Recognition of a mixed aromatic and basic surface on a NUDIX hydrolase

The target is a NUDIX hydrolase from Plesiomonas, and the binder is a nanobody, a single antibody domain that makes contact mainly through three loops, CDR1, CDR2 and CDR3. The site poses a double problem. Its centre is greasy and aromatic, which calls for well-fitted nonpolar side chains, while lysines, arginines and glutamines around it call for charge and hydrogen bonding. The structures and the effects on binding described here are all computed; none is measured.

Target sequence: MTHIPSLSSLHSRFNLTLPATHPTMPWRGGAQAAVLIPLVNRPEPTLLLTQRALHLRHHPGQIAFPGGRAEAQDRSPICTALREAQEETGLPPANAEIWGCLPTLSTVSGYQVTPVVALIEPPFTLSADHNEVAGIFEIPLAVLMNPHHYQALRFWRKHKLHTVYAISVQKKFIWGATAAIMRNLMLQIA
Starting binder sequence: QVQLQESGGGLVQAGGSLRLSCAASGRTLLILLMGWFRQAPGKEREFVAAISAIIDSTNYADSVKGRFTISRDNAKNTVYLQMNSLKPEDTAVYYCAAIVITESLESKLYWGQGTQVTVSS

Predicted complex (target, then binder):
Amino acid sequence: MTHIPSLSSLHSRFNLTLPATHPTMPWRGGAQAAVLIPLVNRPEPTLLLTQRALHLRHHPGQIAFPGGRAEAQDRSPICTALREAQEETGLPPANAEIWGCLPTLSTVSGYQVTPVVALIEPPFTLSADHNEVAGIFEIPLAVLMNPHHYQALRFWRKHKLHTVYAISVQKKFIWGATAAIMRNLMLQIA
Amino acid sequence: QVQLQESGGGLVQAGGSLRLSCAASGRTLLILLMGWFRQAPGKEREFVAAISAIIDSTNYADSVKGRFTISRDNAKNTVYLQMNSLKPEDTAVYYCAAIVITESLESKLYWGQGTQVTVSS
């Protein structure tokens, strides 16, 4: 198993590598979304993820961070990420200590997705919203921190070379935006 | 729409072998990756194996490494799962899956209907 630094050390590395600011666009309105990147404070730290319900029209069974579109009441990407995580998993916002954000990702549909990184303090009780989520699981952070675990799946389309990252862990296969965010977190705290 | 056609499931004695096939068809098909998942009754659907449609990069779940081999025929958009040394715990519905790049460059996961594999002791 790959050794990783303590969560305190990882927090320091997170702050030193990324300037702390979001894009200057107003939160709310338009195509804004946020996801929560939940680092769970266990003796061996973990990353909390969801699997989308298999009956969903879009992205059935896909592994994703909790999250969704900004709503009118959300004052920041932090608010959106925490609200959506609570709705989908029951994770109480009080258990989350926000570290900051990773760089935004643009989807091909025009959404700007802001990943919000948070330390999650046990104990907590989760309750999956089975209308949206087939399951909730945690992966060891050490798996995420090994750069050799990521496959780069490259393809040529519309005169550009594109890369989709993928990683397999335990009984899950993770790719696309979720794998890209995991890789960006790894780079931020490496 | 992408359609996945599975075949090759059935009943086999422990220690035996089966070969599953999955063919993908549909409009504007750019397949990035194809693979297999399985689901036993009352259990979560779990990853088994995947192969890149672009290069011969493979991934296997730990529980099947050394026993299962995934391969592909890109001309036919078909993947195969050779399952050897089968155990009763391999009993499940096996689902083919494909990650397909749409015309809008969005990646989507498509599922087959599943094929039953039953390993008797």

Residues are numbered sequentially along each chain. In the starting model, the binder's Leu30 and Leu32 (CDR1) and Ile101 (CDR3) lie against the target's Phe155, and Leu32 also reaches the target's Leu153 and Val164. The binder's Leu33 meets the target's Phe173, while Ile99 and Leu109 (CDR3) meet the target's Trp175. At the rim, the binder's framework residues Glu44 and Glu46 form salt bridges with the target's Lys172 and Lys171. This design is the first baseline, and each candidate is compared with the best design so far.

The first candidate concerns CDR2. Swap in glycine in place of Ser57 and the binder ends up, by prediction, a weaker binder, so the baseline stays. Ser57 hydrogen-bonds to the target's Gln151. Glycine has no side chain with which to replace that polar contact, which may explain the loss, although the model does not place the variant reliably.

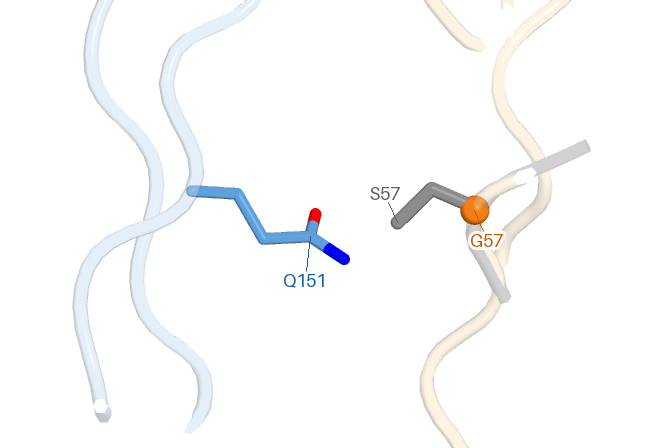
Glycine in place of the binder's Ser57, laid onto the earlier design's pose, with the old side chain in gray, the new residue in orange and the target's Gln151 in blue. Here and below, any dashes link polar atoms that lie close in one sampled model; a bond that most other predictions lack is treated as absent in the text.

The next candidate carries two substitutions, asparagine in place of Leu30 (CDR1) and proline in place of Ile99 (CDR3). Following them, this binder is predicted to bind the target far less tightly, and the baseline is kept. Leu30 rests on the target's Phe155 and Ile99 on the target's Trp175. Both substitutions disturb nonpolar contacts, one by introducing polarity and the other by changing shape, but the new contacts cannot be read with confidence and the two effects cannot be separated.

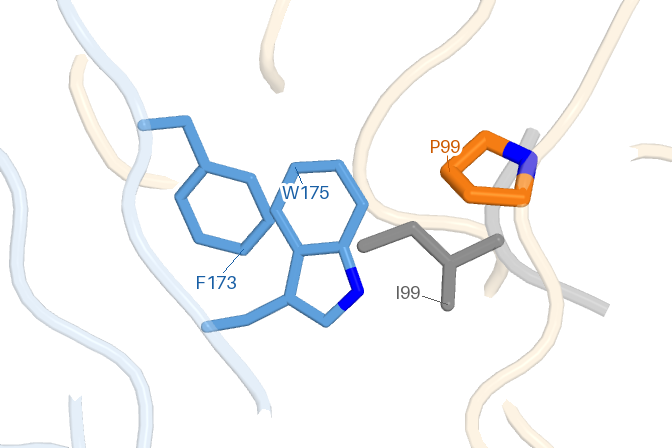
Proline in place of the binder's Ile99, near the target's Phe173 and Trp175.

Another pair joins phenylalanine in place of Leu32 (CDR1) with glycine in place of Ile101 (CDR3). Basically, the pair pushes predicted binding downward, and the baseline does not change. Leu32 touches the target's Leu153, Phe155 and Val164, and Ile101 touches the target's Phe155. Glycine removes nonpolar surface and phenylalanine adds bulk, so either could plausibly do harm; without a dependable pose, the share of each stays open.

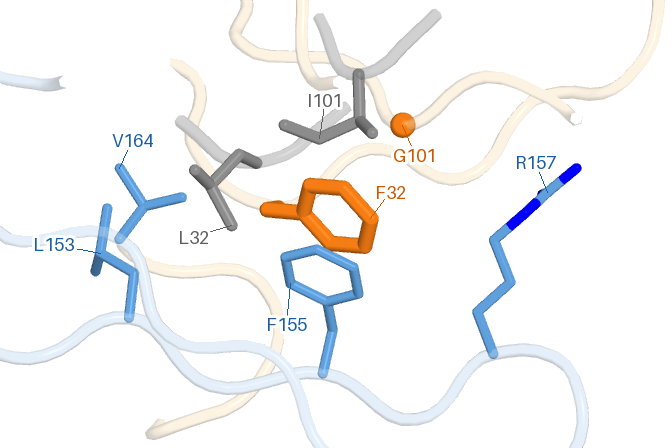
Phenylalanine in place of the binder's Leu32 and glycine in place of Ile101, near the target's Leu153, Phe155, Arg157 and Val164.

Further along CDR3, a candidate has proline in place of Ser107. With this substitution applied, binding to the target is presumably enhanced, and the variant becomes the new baseline. Ser107 only grazes the target's His59 and Trp175; proline makes similarly light contact with the target's Val164 and Trp175. A nonpolar residue probably suits these neighbours better than serine does, and proline's rigidity may also help steady the loop. The contact of the binder's Arg45 with its own chain's Arg54 position is not at issue here; what lapses is its contact with the target's Leu54.

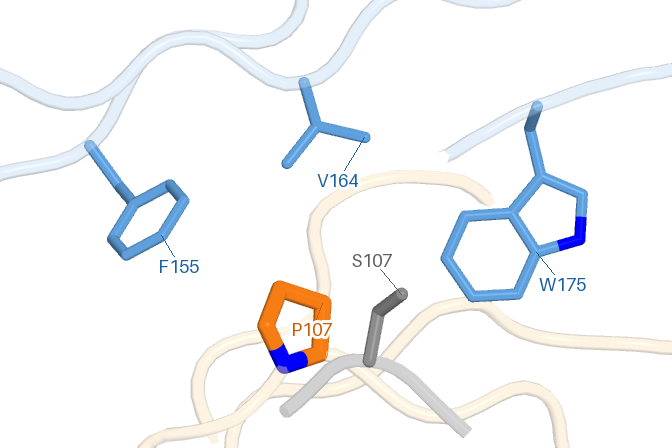
Proline in place of the binder's Ser107, near the target's Phe155, Val164 and Trp175.

Attention returns to position 99, now with valine in place of Ile99. Following this substitution, the modelled binder–target complex shows impaired binding, and the baseline stands. Ile99 lies against the target's Phe173 and Trp175, whereas valine keeps only Trp175. Valine is the smaller side chain and probably fills the space less well. New contacts from the binder's Arg45, Ala50 and Ile55 to the target's Leu54, Phe173 and Leu153 do not make up the difference.

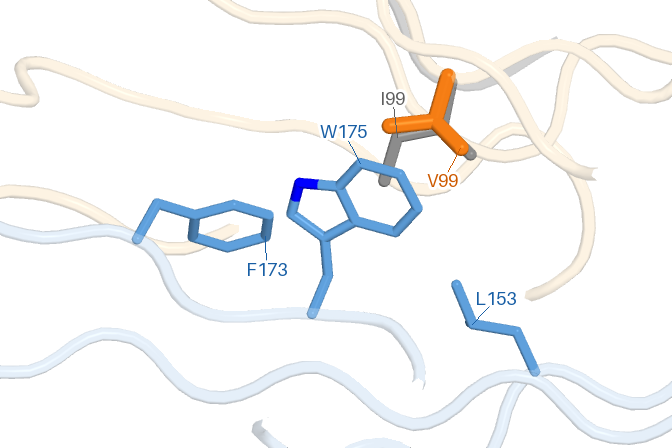
Valine in place of the binder's Ile99, near the target's Leu153, Phe173 and Trp175.

Near the end of CDR3, the next candidate places methionine in place of Leu109. The variant's affinity for the target is estimated to be much higher than that of the baseline, which it replaces. Leu109 lies against the target's Trp175; methionine keeps that contact and adds the target's Phe173. Its longer, flexible nonpolar side chain is a likely reason that it can serve both aromatic residues.

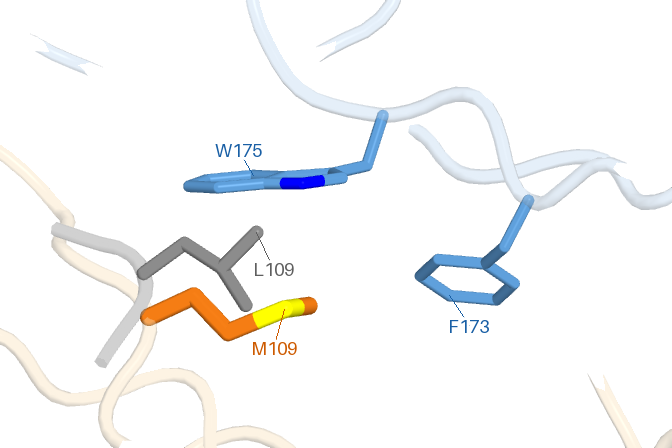
Methionine in place of the binder's Leu109, near the target's Phe173 and Trp175.

Swap in glycine in place of Leu30 together with asparagine in place of Ser57, and the binder ends up with predicted binding about the same as the baseline's, which is retained. Glycine gives up the contact of Leu30 with the target's Phe155. At position 57, the hydrogen bond to the target's Gln151 persists but now comes from the binder's backbone. Keeping this polar link may help offset the lost nonpolar contact, though the pair does not reveal what each substitution contributes.

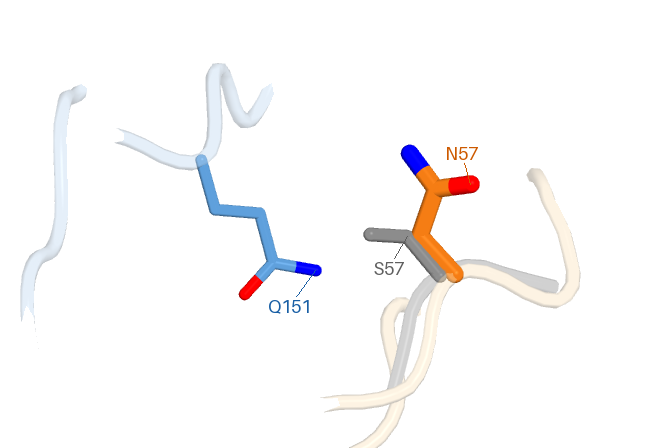
Asparagine in place of the binder's Ser57, near the target's Gln151.

Two CDR3 substitutions come next, valine in place of Ile99 and arginine in place of Lys108. Following them, this binder is predicted to bind the target less tightly, and the baseline is unchanged. Valine again loses the target's Phe173 and keeps Trp175. Arginine, like the lysine before it, makes only light contact, here with the target's His58 and Trp175. The smaller side chain at position 99 is a plausible cause, since valine is also unfavourable there alone, but arginine's part is not isolated.

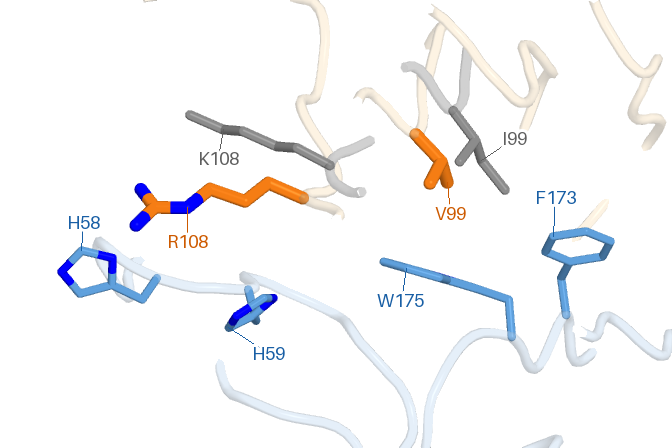
Valine in place of the binder's Ile99 and arginine in place of Lys108, near the target's His58, His59, Phe173 and Trp175.

A single CDR1 substitution follows, phenylalanine in place of Leu32. Basically, it pushes predicted binding sharply downward, and the baseline is kept. Leu32 touches the target's Leu153, Phe155 and Val164 at once. Phenylalanine is nonpolar too, so the difficulty may be its larger, flat ring rather than any lack of greasiness; the variant's own contacts are too uncertain to confirm this.

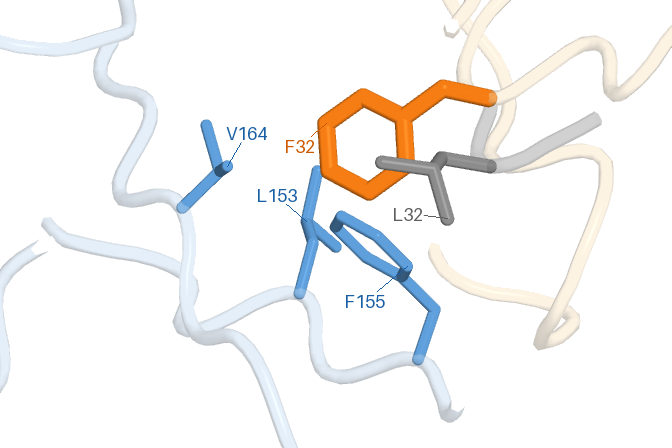
Phenylalanine in place of the binder's Leu32, near the target's Leu153, Phe155 and Val164.

The following candidate combines arginine in place of Ile54 (CDR2) with tyrosine in place of Leu105 (CDR3). With both applied, binding to the target is presumably enhanced, and the pair enters the baseline. Arg54 grazes the target's Arg154, as Ile54 does, and Tyr105 lies against the target's Arg157, as Leu105 does. Tyrosine's aromatic ring can interact favourably with a positive charge, which may help, but the listed contacts hardly change and neither substitution can claim the gain.

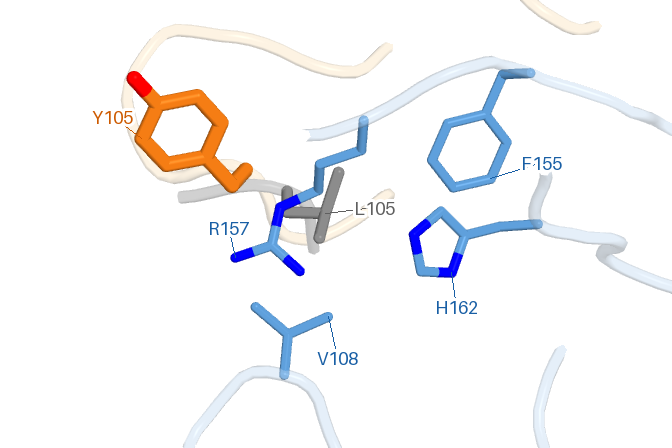
Tyrosine in place of the binder's Leu105, near the target's Val108, Phe155, Arg157 and His162.

At position 106 in CDR3, aspartate comes in place of Glu106. Following this substitution, the modelled complex shows essentially unchanged binding, and the baseline stays. Glu106 hydrogen-bonds to the target's His59 and rests on the target's Val108; aspartate keeps only the second contact. Its shorter side chain may account for the lost hydrogen bond, which appears to matter little overall.

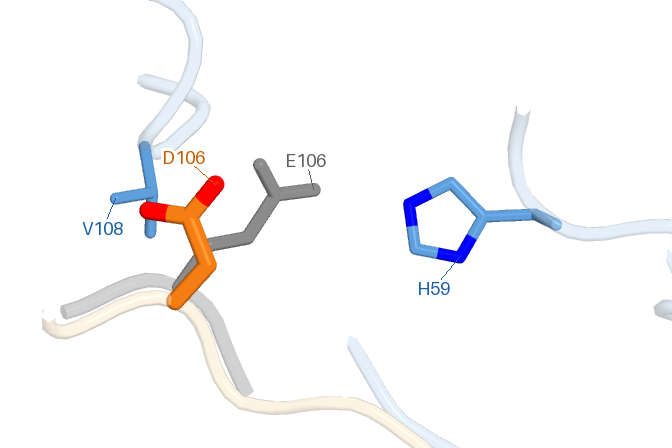
Aspartate in place of the binder's Glu106, near the target's His59 and Val108.

Phenylalanine in place of Leu32 now appears alongside leucine in place of Ile99. The double variant's affinity for the target is estimated to be far lower than that of the baseline, which remains. Leu32 serves the target's Leu153, Phe155 and Val164, and Ile99 the target's Trp175; neither replacement is placed with confidence. Phenylalanine's bulk is a reasonable suspect, given the same large predicted loss when it is introduced alone. Leucine at position 99 cannot be judged from this pair.

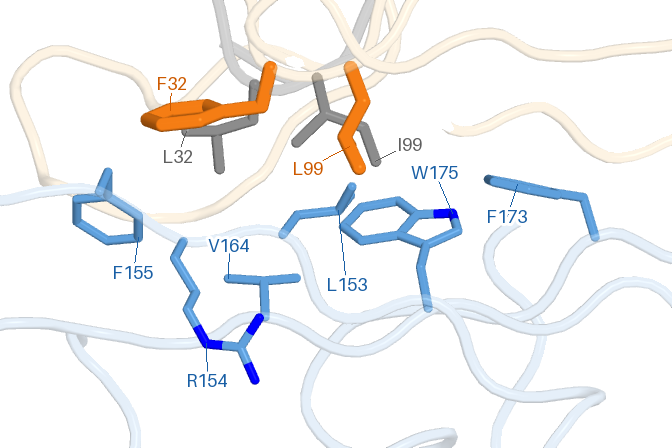
Phenylalanine in place of the binder's Leu32 and leucine in place of Ile99, near the target's Leu153, Arg154, Phe155, Val164, Phe173 and Trp175.

Swap in leucine in place of Lys108 (CDR3) and the binder ends up, by prediction, binding much like the baseline, which is not replaced. Lys108 only skims the target's Trp175, and leucine skims the target's His59 and Trp175. With so little contact on either side of the change, the side chain here probably has limited influence. The binder's Ile99 also regains the target's Phe173, without a clear predicted benefit.

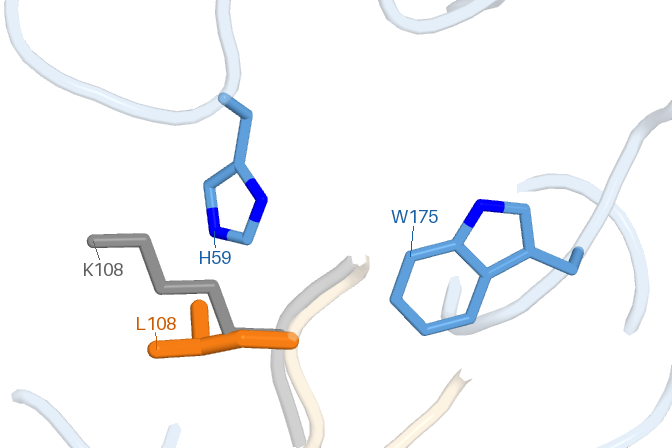
Leucine in place of the binder's Lys108, near the target's His59 and Trp175.

Two glycines form the next candidate, one in place of Asp56 (CDR2) and one in place of Tyr105 (CDR3). Following these substitutions, this binder is predicted to bind the target more tightly, and it becomes the new baseline. Position 56 has no steady target contact before or after. Gly105 touches the target's Val108 and Arg157 only lightly, but the backbones of the binder's Glu103 and Ser104 now hydrogen-bond to Arg157. Glycine's small size and flexibility may let the loop settle closer, although the pair leaves the credit undivided.

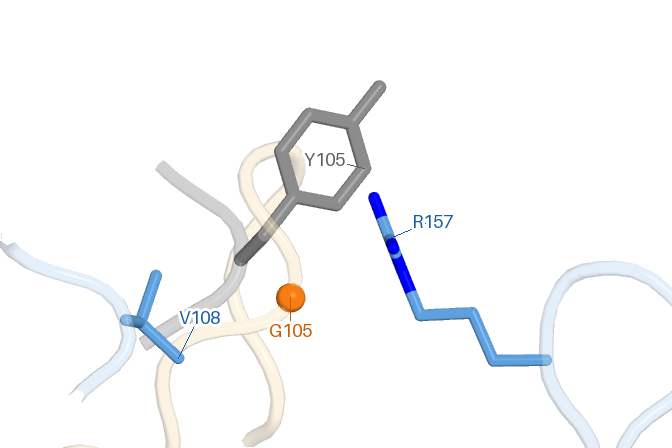
Glycine in place of the binder's Tyr105, near the target's Val108 and Arg157.

In CDR1, phenylalanine is tried in place of Leu33. Basically, it pushes predicted binding downward, and the baseline holds. Both side chains rest on the target's Leu153 and Phe173, so the direct contacts do not explain the result. The binder's Ser57 does lose its hydrogen bond to the target's Gln151, and the bulkier ring may fit less comfortably.

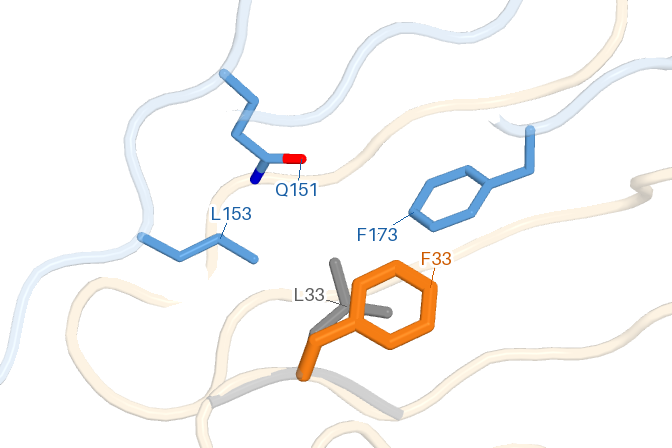
Phenylalanine in place of the binder's Leu33, near the target's Gln151, Leu153 and Phe173.

Position 30 returns with valine in place of Leu30. With this substitution applied, binding to the target is presumably maintained, and the baseline is kept. Leu30 lies against the target's Phe155, while the smaller valine makes no steady contact. The leucine's contribution is probably modest.

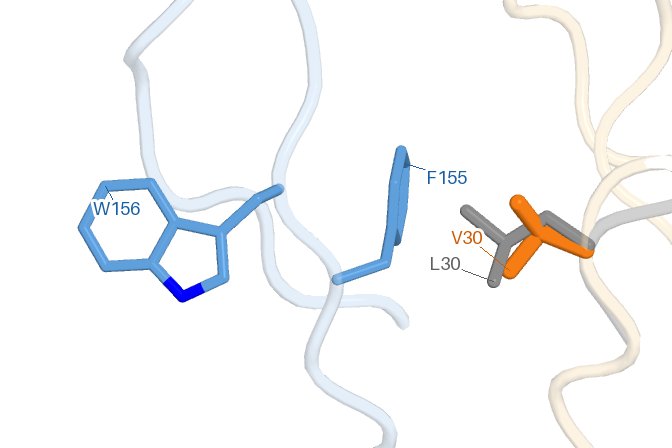
Valine in place of the binder's Leu30, near the target's Phe155 and Trp156.

Another candidate pairs threonine in place of Ser52 (CDR2) with proline in place of Glu103 (CDR3). Following them, the modelled complex shows nearly unchanged binding, and the baseline stays. Thr52 rests on the target's Leu153, where Ser52 only brushes Leu153 and Gln151; threonine's extra methyl group may favour this. Pro103 keeps the backbone hydrogen bond to the target's Arg157, but the binder's Ser57 loses its bond to Gln151. Gains and losses may roughly cancel.

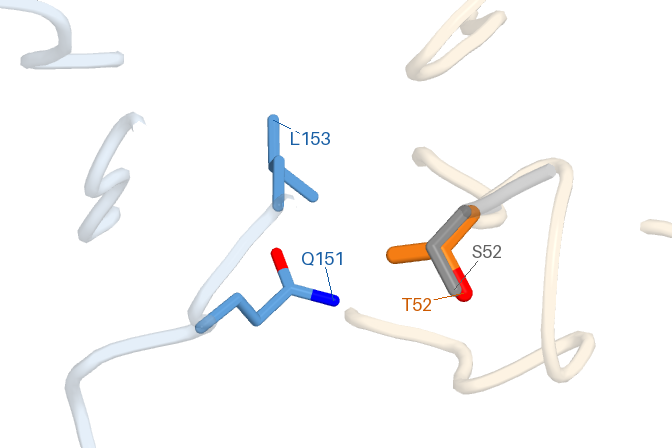
Threonine in place of the binder's Ser52, near the target's Gln151 and Leu153.

Aspartate in place of Ser104 (CDR3) is also examined. The variant's affinity for the target is estimated to be close to that of the baseline, which is not replaced. Ser104's backbone hydrogen bond to the target's Arg157 gives way to light contact with Arg157 and Val108. Aspartate's negative charge suits a nearby arginine, which may compensate for the lost bond.

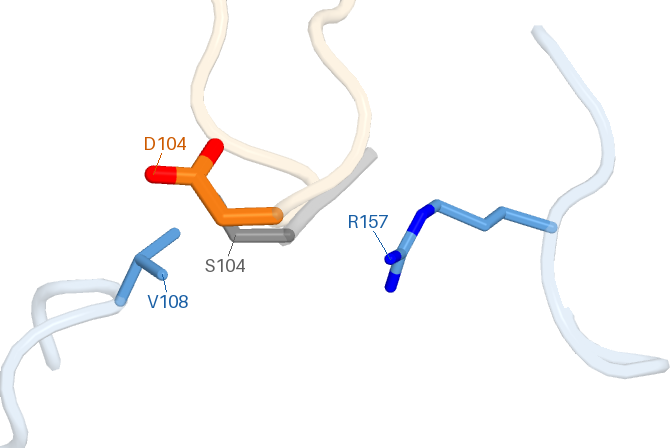
Aspartate in place of the binder's Ser104, near the target's Val108 and Arg157.

The best design overall is therefore the one with glycine at positions 56 and 105. It also carries Arg54, Pro107 and Met109, and its predicted binding is far better than the starting design's.

Final binder sequence: QVQLQESGGGLVQAGGSLRLSCAASGRTLLILLMGWFRQAPGKEREFVAAISARIGSTNYADSVKGRFTISRDNAKNTVYLQMNSLKPEDTAVYYCAAIVITESGEPKMYWGQGTQVTVSS

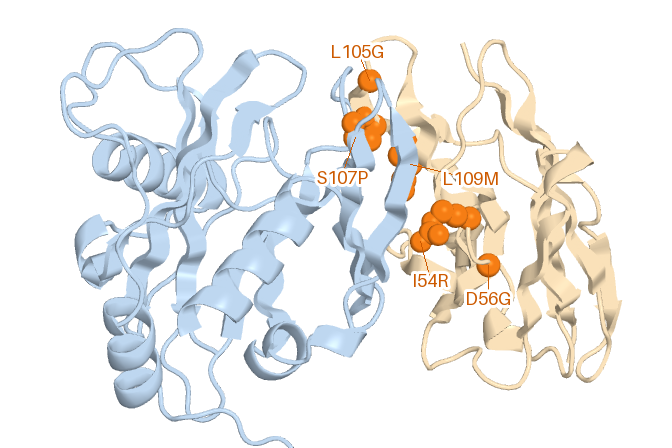
The whole final complex, with the target in pale blue, the binder in pale orange and the side chains that differ from the start as orange spheres.

For this target, the predictions favor a closely fitted nonpolar core. Leu32 is its clearest requirement: it meets the target's Leu153, Phe155 and Val164, and phenylalanine there is predicted to be strongly unfavourable. Leucine is also preferred to phenylalanine at position 33. At position 99, isoleucine is favored over valine, while proline and leucine have been tried only in company. Met109, spanning the target's Phe173 and Trp175, brings a large predicted gain, and Pro107 suits the neighbouring Val164 and Trp175. Ile101 faces the target's Phe155, but its importance is not isolated. Leu30 appears replaceable by valine.

Around this core, the predictions favor polar contacts without making each one essential. Serine at position 57 is preferred to glycine, yet its bond to the target's Gln151 can disappear without a clear net cost when other changes accompany it. Near the target's Arg157, a small residue at position 105 accompanies backbone hydrogen bonds from positions 103 and 104, though its benefit is not separated from that of Gly56. Aspartate is tolerated at positions 104 and 106, and position 108 accepts leucine. Glu44 and Glu46 match the target's Lys172 and Lys171 in charge and are sensible to keep, though no substitution tests them. Arg54 calls for caution: it arrives within a favorable pair, but sits close to the target's like-charged Arg154. The main things to avoid are added bulk at positions 32 and 33 and lost nonpolar volume at position 99.